# Reading the interface between an antibody Fv and SaV-like

The binder covers a mostly helical face of the target, SaV-like. An acidic loop and helix lie on one side, a strip of aliphatic side chains runs beside them, and neighbouring helices add basic and aromatic residues.

Target sequence: MKNEIQIDHPEHYQSDGIEVIDIIDNFNLNFNLGNSIKYILRADKKGNRKQDLQKALWYLNHELLKYNG

Starting antibody Fv: VH: QVQLVQSGAEVKKPGASVKVSCKASGYTFTDHQIHWVRQAPGQGLEWMGYISSRKDKVKYNEKFKGKATMTSDTSASTAYMELSSLRSDDTAVYYCARLAIFGFTFLYWGQGTTVTVSS VL: DIVMTQSPSTLSASVGDRVTITCKASQSIDKGLAWYQQKPGKAPKLLISDADELESGVPSRFSGSGSGTEFTLTISSLQPDDFATYFCQQLYSTPWTFGQGTKLEIK

Predicted starting complex, target first:
Amino acid sequence: MKNEIQIDHPEHYQSDGIEVIDIIDNFNLNFNLGNSIKYILRADKKGNRKQDLQKALWYLNHELLKYNG
Amino acid sequence: QVQLVQSGAEVKKPGASVKVSCKASGYTFTDHQIHWVRQAPGQGLEWMGYISSRKDKVKYNEKFKGKATMTSDTSASTAYMELSSLRSDDTAVYYCARLAIFGFTFLYWGQGTTVTVSS
Amino acid sequence: DIVMTQSPSTLSASVGDRVTITCKASQSIDKGLAWYQQKPGKAPKLLISDADELESGVPSRFSGSGSGTEFTLTISSLQPDDFATYFCQQLYSTPWTFGQGTKLEIK
Repeated sequence: MKNEIQIDHPEHYQSDGIEVIDIIDNFNLNFNLGNSIKYILRADKKGNRKQDLQKALWYLNHELLKYNG
Repeated sequence: QVQLVQSGAEVKKPGASVKVSCKASGYTFTDHQIHWVRQAPGQGLEWMGYISSRKDKVKYNEKFKGKATMTSDTSASTAYMELSSLRSDDTAVYYCARLAIFGFTFLYWGQGTTVTVSS
Repeated sequence: DIVMTQSPSTLSASVGDRVTITCKASQSIDKGLAWYQQKPGKAPKLLISDADELESGVPSRFSGSGSGTEFTLTISSLQPDDFATYFCQQLYSTPWTFGQGTKLEIK
């Protein structure tokens, strides 16, 4: 299967057929890590980059809370 | 604009099989998984699994392994789910669904296909 | 499998009321919860992702909260269009599982 990247598309960048769930499955990510990646990838697509980066950080911090330092 | 259109209702006898179709439009079919969810009469929803639009990957809820077979035809932008060895407790509405682009939630749903298994 | 338990099973309320539906998970699912609305004969409609993120186009009277094992869906001022059955779904780990549903009846 050939992947095609479209530059200047109205949505700017397409995933070339890669969903967040595919990344989670391929790398065996847990929920918090999967959501961190979701919000990183979403940051330039949904119109509020700062908010999405803050959400990504929240999920990373929440994952870290599972460790008893 | 994303649409999932399912095949019509089916009435089957125990022991038969049925194949439900889900035709996708409004997006590139191979870019997204198609999930299947069932709802028995008066009951909640059960996730059955998905077929990856990248071929060669199907993930089943273990409860439905051996009962359900998920396939697709990319040239027709259509996913299929076949149910084998039907029993009366397979009577349900079967939905196909697609996830939101950046998420794990079912944003797009087909209209549902009612499968009735009766003697 | 993670069991999702909703309460109440049926809820009667009047237009204008504040309504709260609860969903409990059998183990921590962090914020891995979605809420759906379903009207008779129709497919479910996504309302809320990630416990508290309202889906685009969903009225702002809907809100979600919770983390861990207990979650709530709140309708701040019930409207006639809100008569429906509501389901929660955990997205934390497969198999993804749904609550049994809460039927909201308008008095």

Every structure and effect on binding here is a computed prediction, presumably a reasonable guess, and none is measured.

Binder residues carry H: for the heavy chain or L: for the light chain, and unprefixed residues belong to the target. Numbering runs sequentially along each chain. Each trial alters the parent, meaning the best design so far, and is compared with it.

## Trial 1

Q: Predict the consequence of H:L99W/H:F102I for target engagement.

A: Probably weaker engagement, so the parent stays. In CDR-H3, H:L99 rests against I21, while H:F102 lies across L41, R42 and K45. The variant cannot be placed reliably on the target. Tryptophan may crowd I21, or isoleucine may cover less than the ring does, but the changes cannot be judged separately.

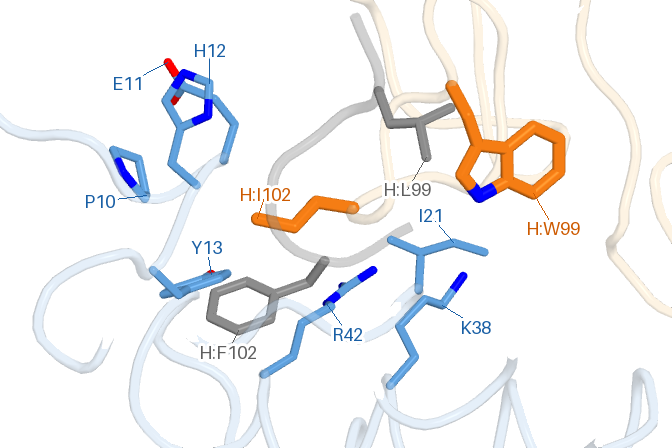
H:L99W/H:F102I, with old side chains in gray, new ones in orange and target residues, including I21, K38 and R42, in blue. Throughout, dashed lines are the polar contacts of just the one model drawn; the description keeps to bonds found in a majority of the models.

## Trial 2

Q: How is the thermodynamic favourability of binding affected by L:D30I?

A: It is predicted to rise greatly, and this variant becomes the parent. In CDR-L1, L:D30 touches F31 and hydrogen-bonds to H62. Isoleucine gives up that bond and nestles among F31, W58 and H62. This aromatic patch likely suits a hydrocarbon better than a carboxylate, which is costly to strip of water.

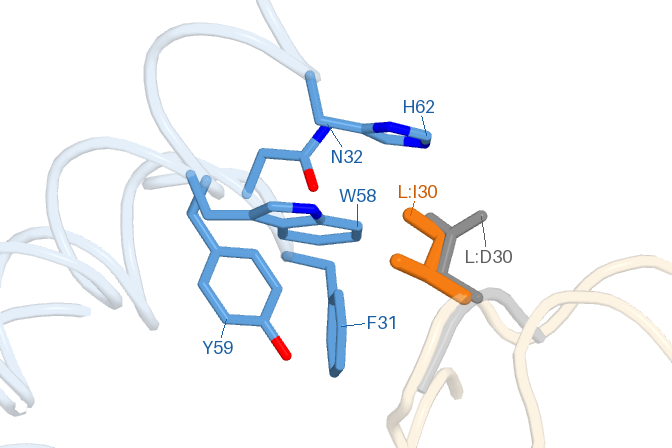
L:D30I with target F31, W58 and H62, the old binder overlaid on the new pose.

## Trial 3

Q: If the binder carried H:I101N/L:G32I, would its binding get stronger?

A: No, it is expected to weaken sharply, and the parent is kept. H:I101 in CDR-H3 contacts Y13 and Q14, and L:G32 in CDR-L1 grazes F31. No dependable pose emerges for the variant, so the cause is uncertain. One possibility is that the glycine site has no room for a branched side chain.

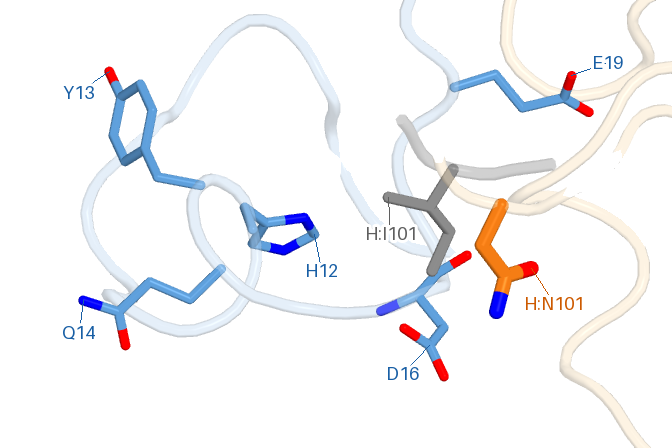
H:I101N with target Y13, Q14 and E19.

## Trial 4

Q: Is the H:K55F/H:K57R variant worse at binding than the parent?

A: No, it is predicted to be better, and both CDR-H2 changes carry forward. In the parent, H:K55 hardly reaches D22 and H:K57 has no stable partner. Now phenylalanine leans on D22 and arginine hydrogen-bonds to N26, although H:I101 leaves Y13. The broad ring, the long hydrogen-bond donor or both may seat the loop better on this helix.

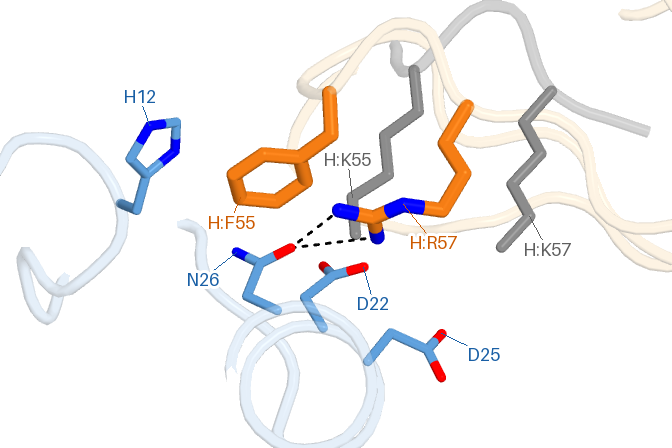
H:K55F/H:K57R with target D22, D25 and N26.

## Trial 5

Q: Claim: the H:D31H variant and the parent bind about equally. True or false?

A: True, as modelled, so the parent stays. Aspartate and histidine at this CDR-H1 position both lie against G17. That contact with a target loop apparently needs no negative charge.

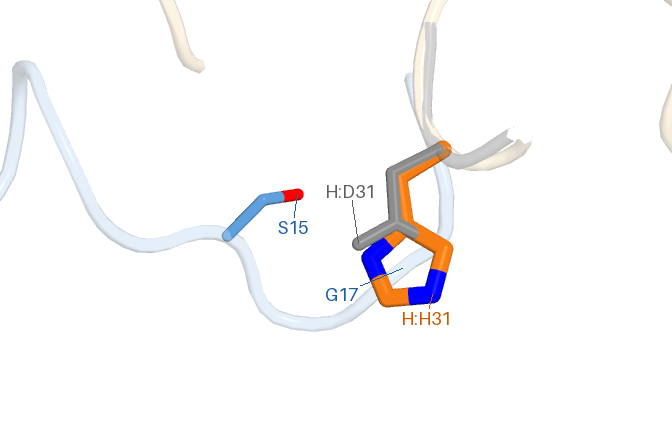
H:D31H with target S15 and G17, the old binder overlaid on the new pose.

## Trial 6

Q: Rate H:D31T/H:H32R: helps, hurts, or neutral?

A: Neutral in the prediction, and neither change is kept. Threonine touches S15 where aspartate touches G17. Arginine stays against E19 but trades histidine's hydrogen bond there for one to the Q14 backbone. Elsewhere, H:R57 gains a salt bridge with D22. The gains and losses seem to cancel.

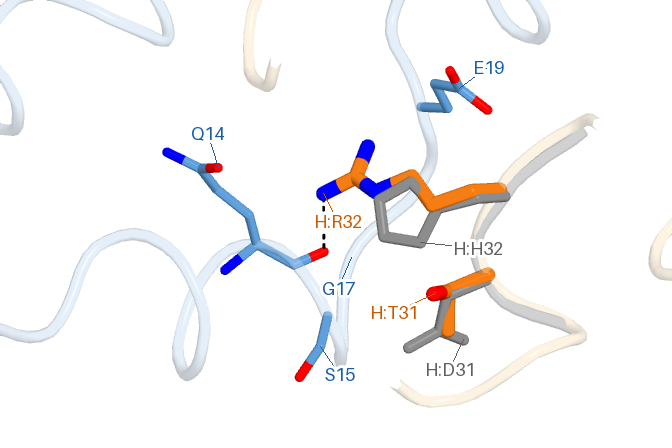
H:D31T/H:H32R with target Q14, S15, G17 and E19.

## Trial 7

Q: Predict what H:T30Y/L:E53D does to target engagement.

A: It probably weakens engagement, and the parent stands. Neither H:T30 nor its replacement holds a lasting contact. In CDR-L2, L:E53 forms salt bridges with R42 and K55 and a hydrogen bond to Y39. Aspartate, one methylene shorter, keeps the bridges but loses Y39. Reduced reach is a plausible cause, though the tyrosine could act indirectly.

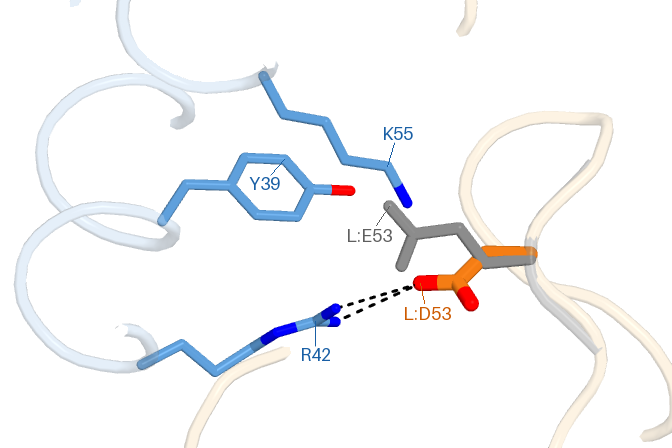
L:E53D with target Y39, R42 and K55, the old binder overlaid on the new pose.

## Trial 8

Q: How does H:F55T affect the thermodynamic favourability of binding?

A: Computed favourability goes down, so phenylalanine stays. Its ring rests on D22, whereas threonine finds no steady partner, and the hydrogen bond from H:R57 to N26 also disappears. A large side chain here seems both to reach the helix and to support the nearby arginine.

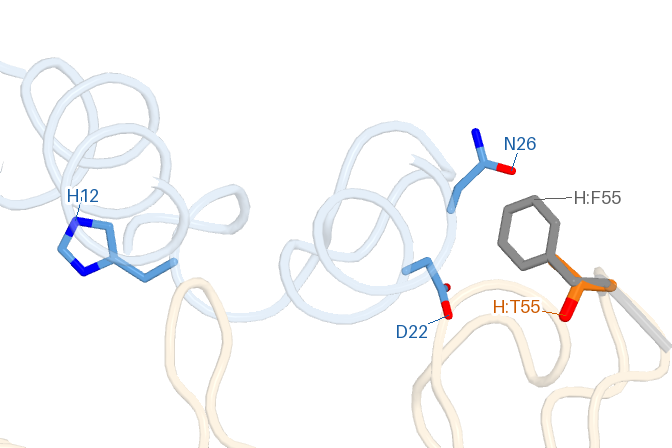
H:F55T with target H12, D22 and N26.

## Trial 9

Q: If the binder carried H:H32Y/L:K31Y, would it bind more strongly?

A: No, predicted binding weakens, and the pair is dropped. H:Y32 touches E19 without histidine's hydrogen bond. Where L:K31 only brushes F31 and Y59, L:Y31 meets W58 and makes a backbone hydrogen bond to Y59.

Other contacts shift too. L:I30 moves from F31 to Y59, L:D50 gains a salt bridge with R42, and L:Y92 bonds to N32, while H:Q33 leaves I21 and H:F104 leaves K38. The light chain's gains may come at the expense of the heavy chain's fit.

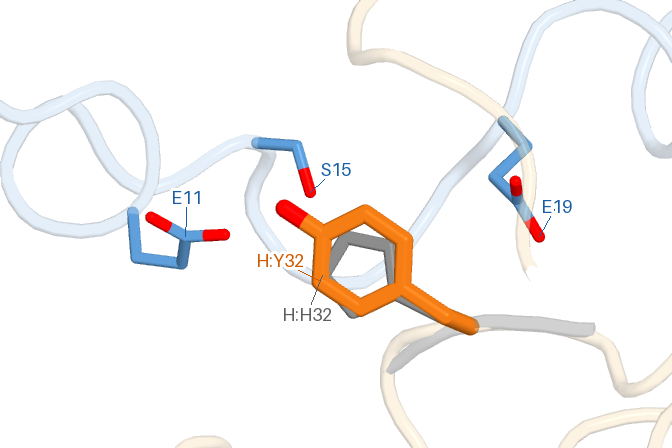
H:H32Y with target E11, S15 and E19, the old binder overlaid on the new pose.

## Trial 10

Q: Is the L:K31L/L:L91F variant worse at binding than the parent?

A: No, they are predicted to be comparable, and the parent remains. Both original residues only skim the target. Leucine now meets W58, and phenylalanine in CDR-L3 settles against F31. H:R57 pairs with D22 and H:I101 regains Y13, but H:H32 loses its hydrogen bond to E19, which may offset the added nonpolar contact.

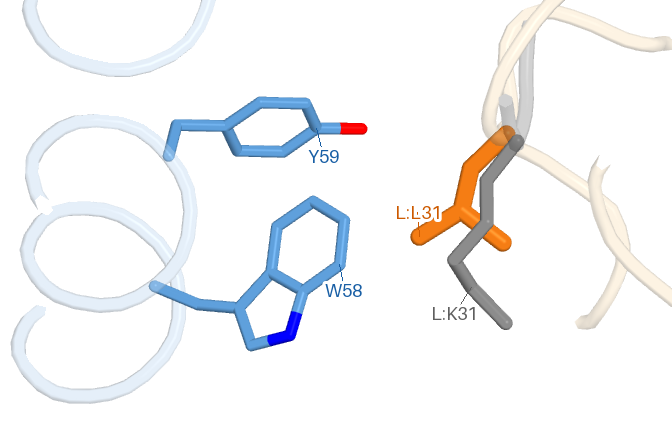
L:K31L with target W58 and Y59, the old binder overlaid on the new pose.

## Trial 11

Q: Claim: H:D31A/L:Y92F leaves binding about equal to the parent's. True or false?

A: True, by prediction, and neither change is adopted. Alanine loosens the contact with G17, only grazing it, S15 and E19. In CDR-L3, phenylalanine lies against F31 as tyrosine does, suggesting that the ring matters more than its hydroxyl.

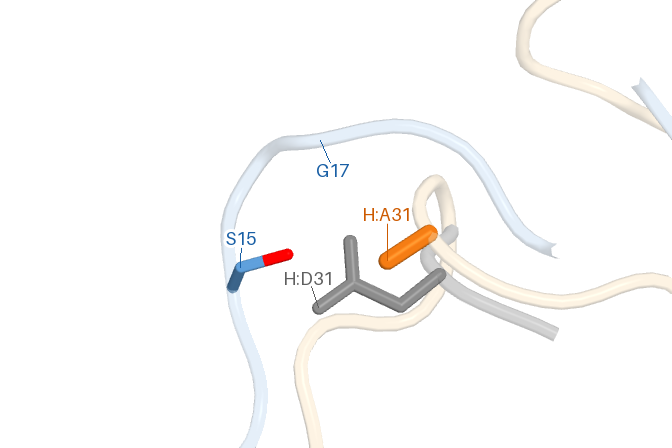
H:D31A with target S15 and G17.

## Trial 12

Q: Rate H:Q33T/H:I101D: helps, hurts, or neutral?

A: It is predicted to help, and the variant becomes the parent. Threonine keeps glutamine's backbone hydrogen bond to E19 and its contact with I21, but exchanges the bond to D22 for another to E19. D22 now bonds to H:S52 and forms a salt bridge with H:R57, while H:Y50 meets I21. The shorter side chain may let CDR-H2 settle closer.

H:I101 has no stable contact beforehand, and aspartate just reaches K46, where opposite charges could attract. Neither change can be credited alone.

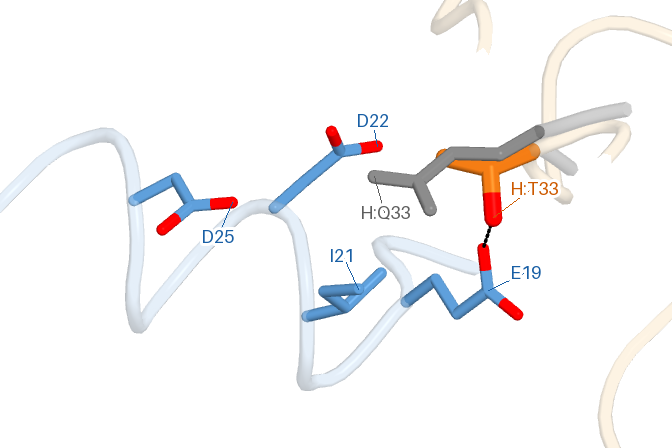
H:Q33T with target E19, I21, D22 and D25.

## Trial 13

Q: Predict the consequence of H:R54K for target engagement.

A: Probably no change, so arginine stays. H:R54 in CDR-H2 lies along I18, whereas lysine hydrogen-bonds to the G17 backbone. H:H32 meanwhile loses its bond to E19. With the positive charge preserved, this looks like an even trade.

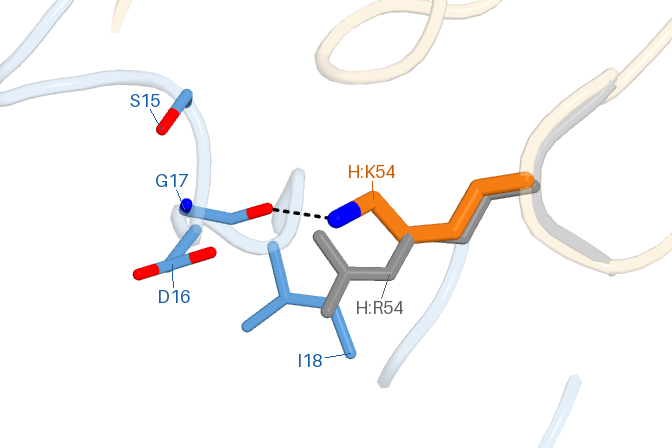
H:R54K with target D16, G17 and I18.

## Trial 14

Q: What happens to the thermodynamic favourability of binding with H:S52T/H:F104M?

A: It is essentially unaffected in the model, and the parent is retained. Threonine loses serine's hydrogen bond to D22, and H:R57 slips off D25. In CDR-H3, methionine covers V20, I21 and I24 as phenylalanine does, but misses K38. A flexible nonpolar chain seems adequate for this aliphatic strip. The contacts do not explain why the losses cost so little.

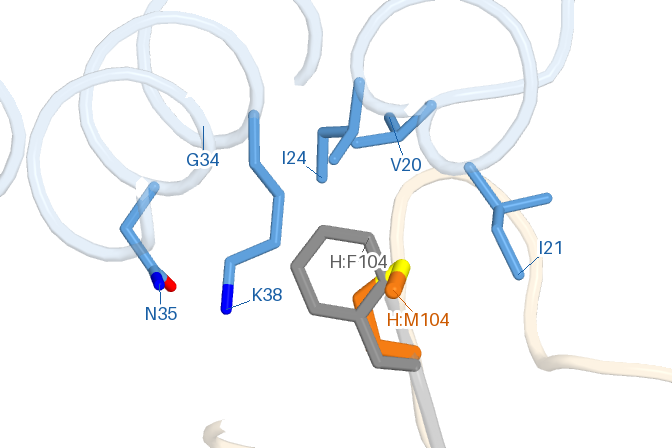
H:F104M with target V20, I21, I24 and K38.

## Trial 15

Q: If the binder carried H:F55M, would its binding get stronger?

A: No, it is expected to stay about the same, and the parent is kept. H:F55 now spans I18, D22 and N26. Methionine holds D22 and N26, while H:R54 picks up G17. Given the poorer result with threonine, size and nonpolar character seem to matter more here than aromaticity.

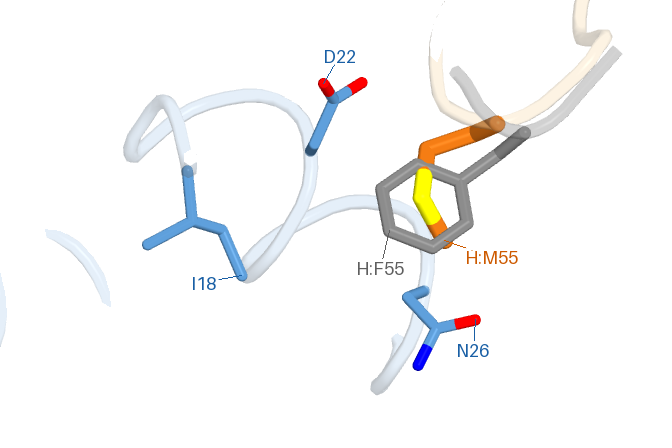
H:F55M with target I18, D22 and N26.

## Trial 16

Q: Is the H:D31N variant worse at binding than the parent?

A: No, their modelled binding is comparable, so aspartate remains. It sits against G17, while asparagine only skims D16, G17 and E19. Together with the histidine, threonine and alanine variants, this suggests a permissive position.

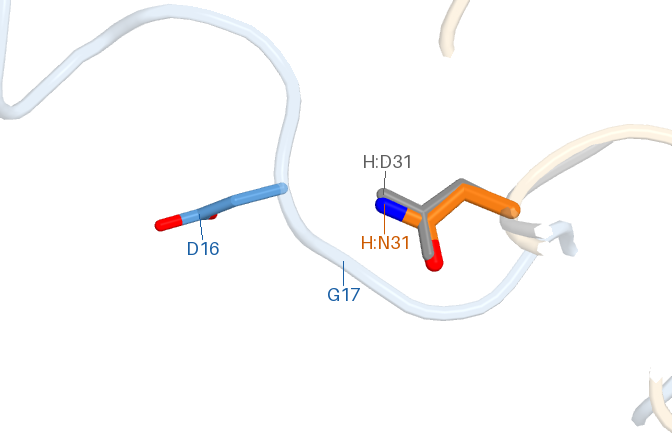
H:D31N with target D16 and G17.

## Trial 17

Q: Claim: the H:R57S/H:F104W variant and the parent bind about equally. True or false?

A: False; the variant is predicted to bind worse and is set aside. Serine forfeits arginine's salt bridge with D22, contact with D25 and hydrogen bond to N26. Tryptophan keeps V20, I24 and K38 and extends to F31, G34 and N35, but leaves I21. H:T33 also loses I21, and H:F55 loses N26. The missing arginine, displacement by the larger ring or both could be responsible.

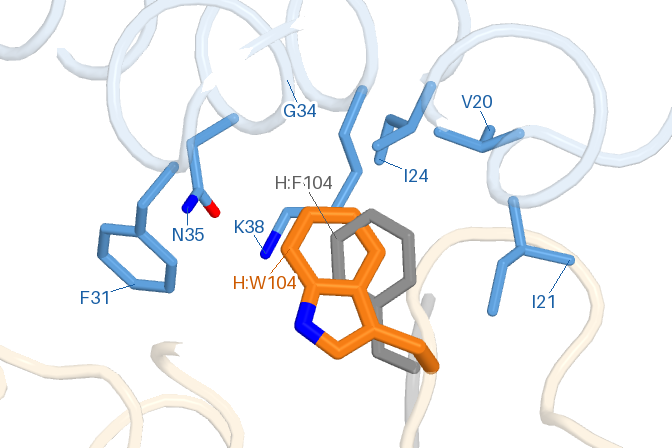
H:F104W with target V20, I21, I24, F31 and K38.

## Trial 18

Q: Rate L:I30L: helps, hurts, or neutral?

A: Neutral, as computed, so isoleucine stays. Leucine keeps F31 and W58 but loses H62, while L:K31 gains contact with W58. The aromatic patch appears to accept either aliphatic shape.

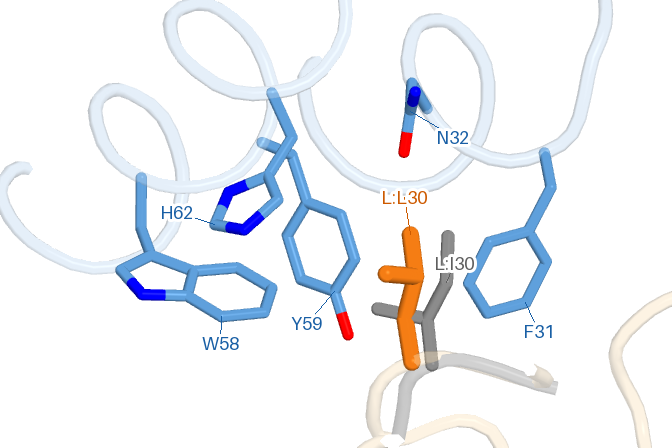
L:I30L with target F31, W58 and H62.

## The best design

The best design overall comes from trial 12 and carries H:Q33T/H:K55F/H:K57R/H:I101D/L:D30I. Its predicted binding is far better than that of the starting Fv, and its interface is modelled with confidence.

Final sequence: VH: QVQLVQSGAEVKKPGASVKVSCKASGYTFTDHTIHWVRQAPGQGLEWMGYISSRFDRVKYNEKFKGKATMTSDTSASTAYMELSSLRSDDTAVYYCARLADFGFTFLYWGQGTTVTVSS VL: DIVMTQSPSTLSASVGDRVTITCKASQSIIKGLAWYQQKPGKAPKLLISDADELESGVPSRFSGSGSGTEFTLTISSLQPDDFATYFCQQLYSTPWTFGQGTKLEIK

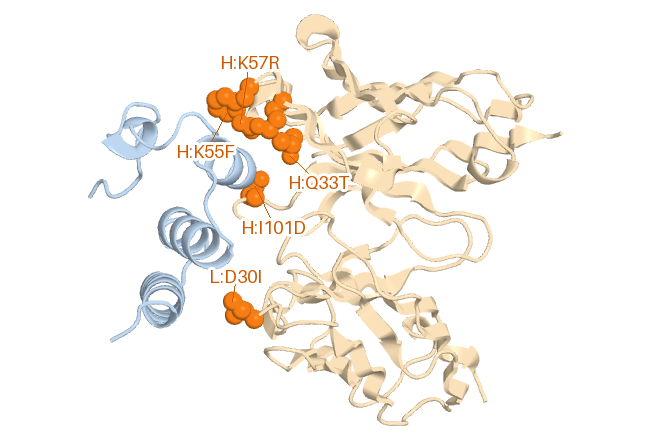
The whole final complex, with the target pale blue, the binder pale orange and side chains that differ from the start as orange spheres.

## What this target wants

At the aromatic patch of F31, W58 and H62, the predictions favour an aliphatic side chain such as L:I30 or leucine. Replacing aspartate here gives the clearest gain from a single change. Nearby, L:Y92 covers F31, apparently without needing its hydroxyl.

Along the acidic loop and helix, they favour hydrogen-bond donors and positive charge: H:H32 and H:T33 at E19, H:S52 and H:R57 at D22, and H:Y50 and H:K59 at D25. A large nonpolar residue, H:F55 or methionine, fits alongside them, while H:D31 tolerates varied replacements.

The strip of V20, I21 and I24 is best modelled under nonpolar cover from H:L99, L:W96 and H:F104, the last replaceable by methionine. H:F102 extends that cover to L41, R42 and K45. The acids L:D50 and L:E53 complement K38, R42 and K55 and bond to Y39.

The predictions argue against aspartate in place of L:I30 and threonine in place of H:F55. Less certainly, because these changes come in pairs, they discourage shortening H:R57, H:F102 or L:E53, enlarging H:L99, H:F104 or L:G32, and putting tyrosine at H:H32 and L:K31. Extra contact at the edges seems to offer little when it disturbs the fit around E19, I21 and D22.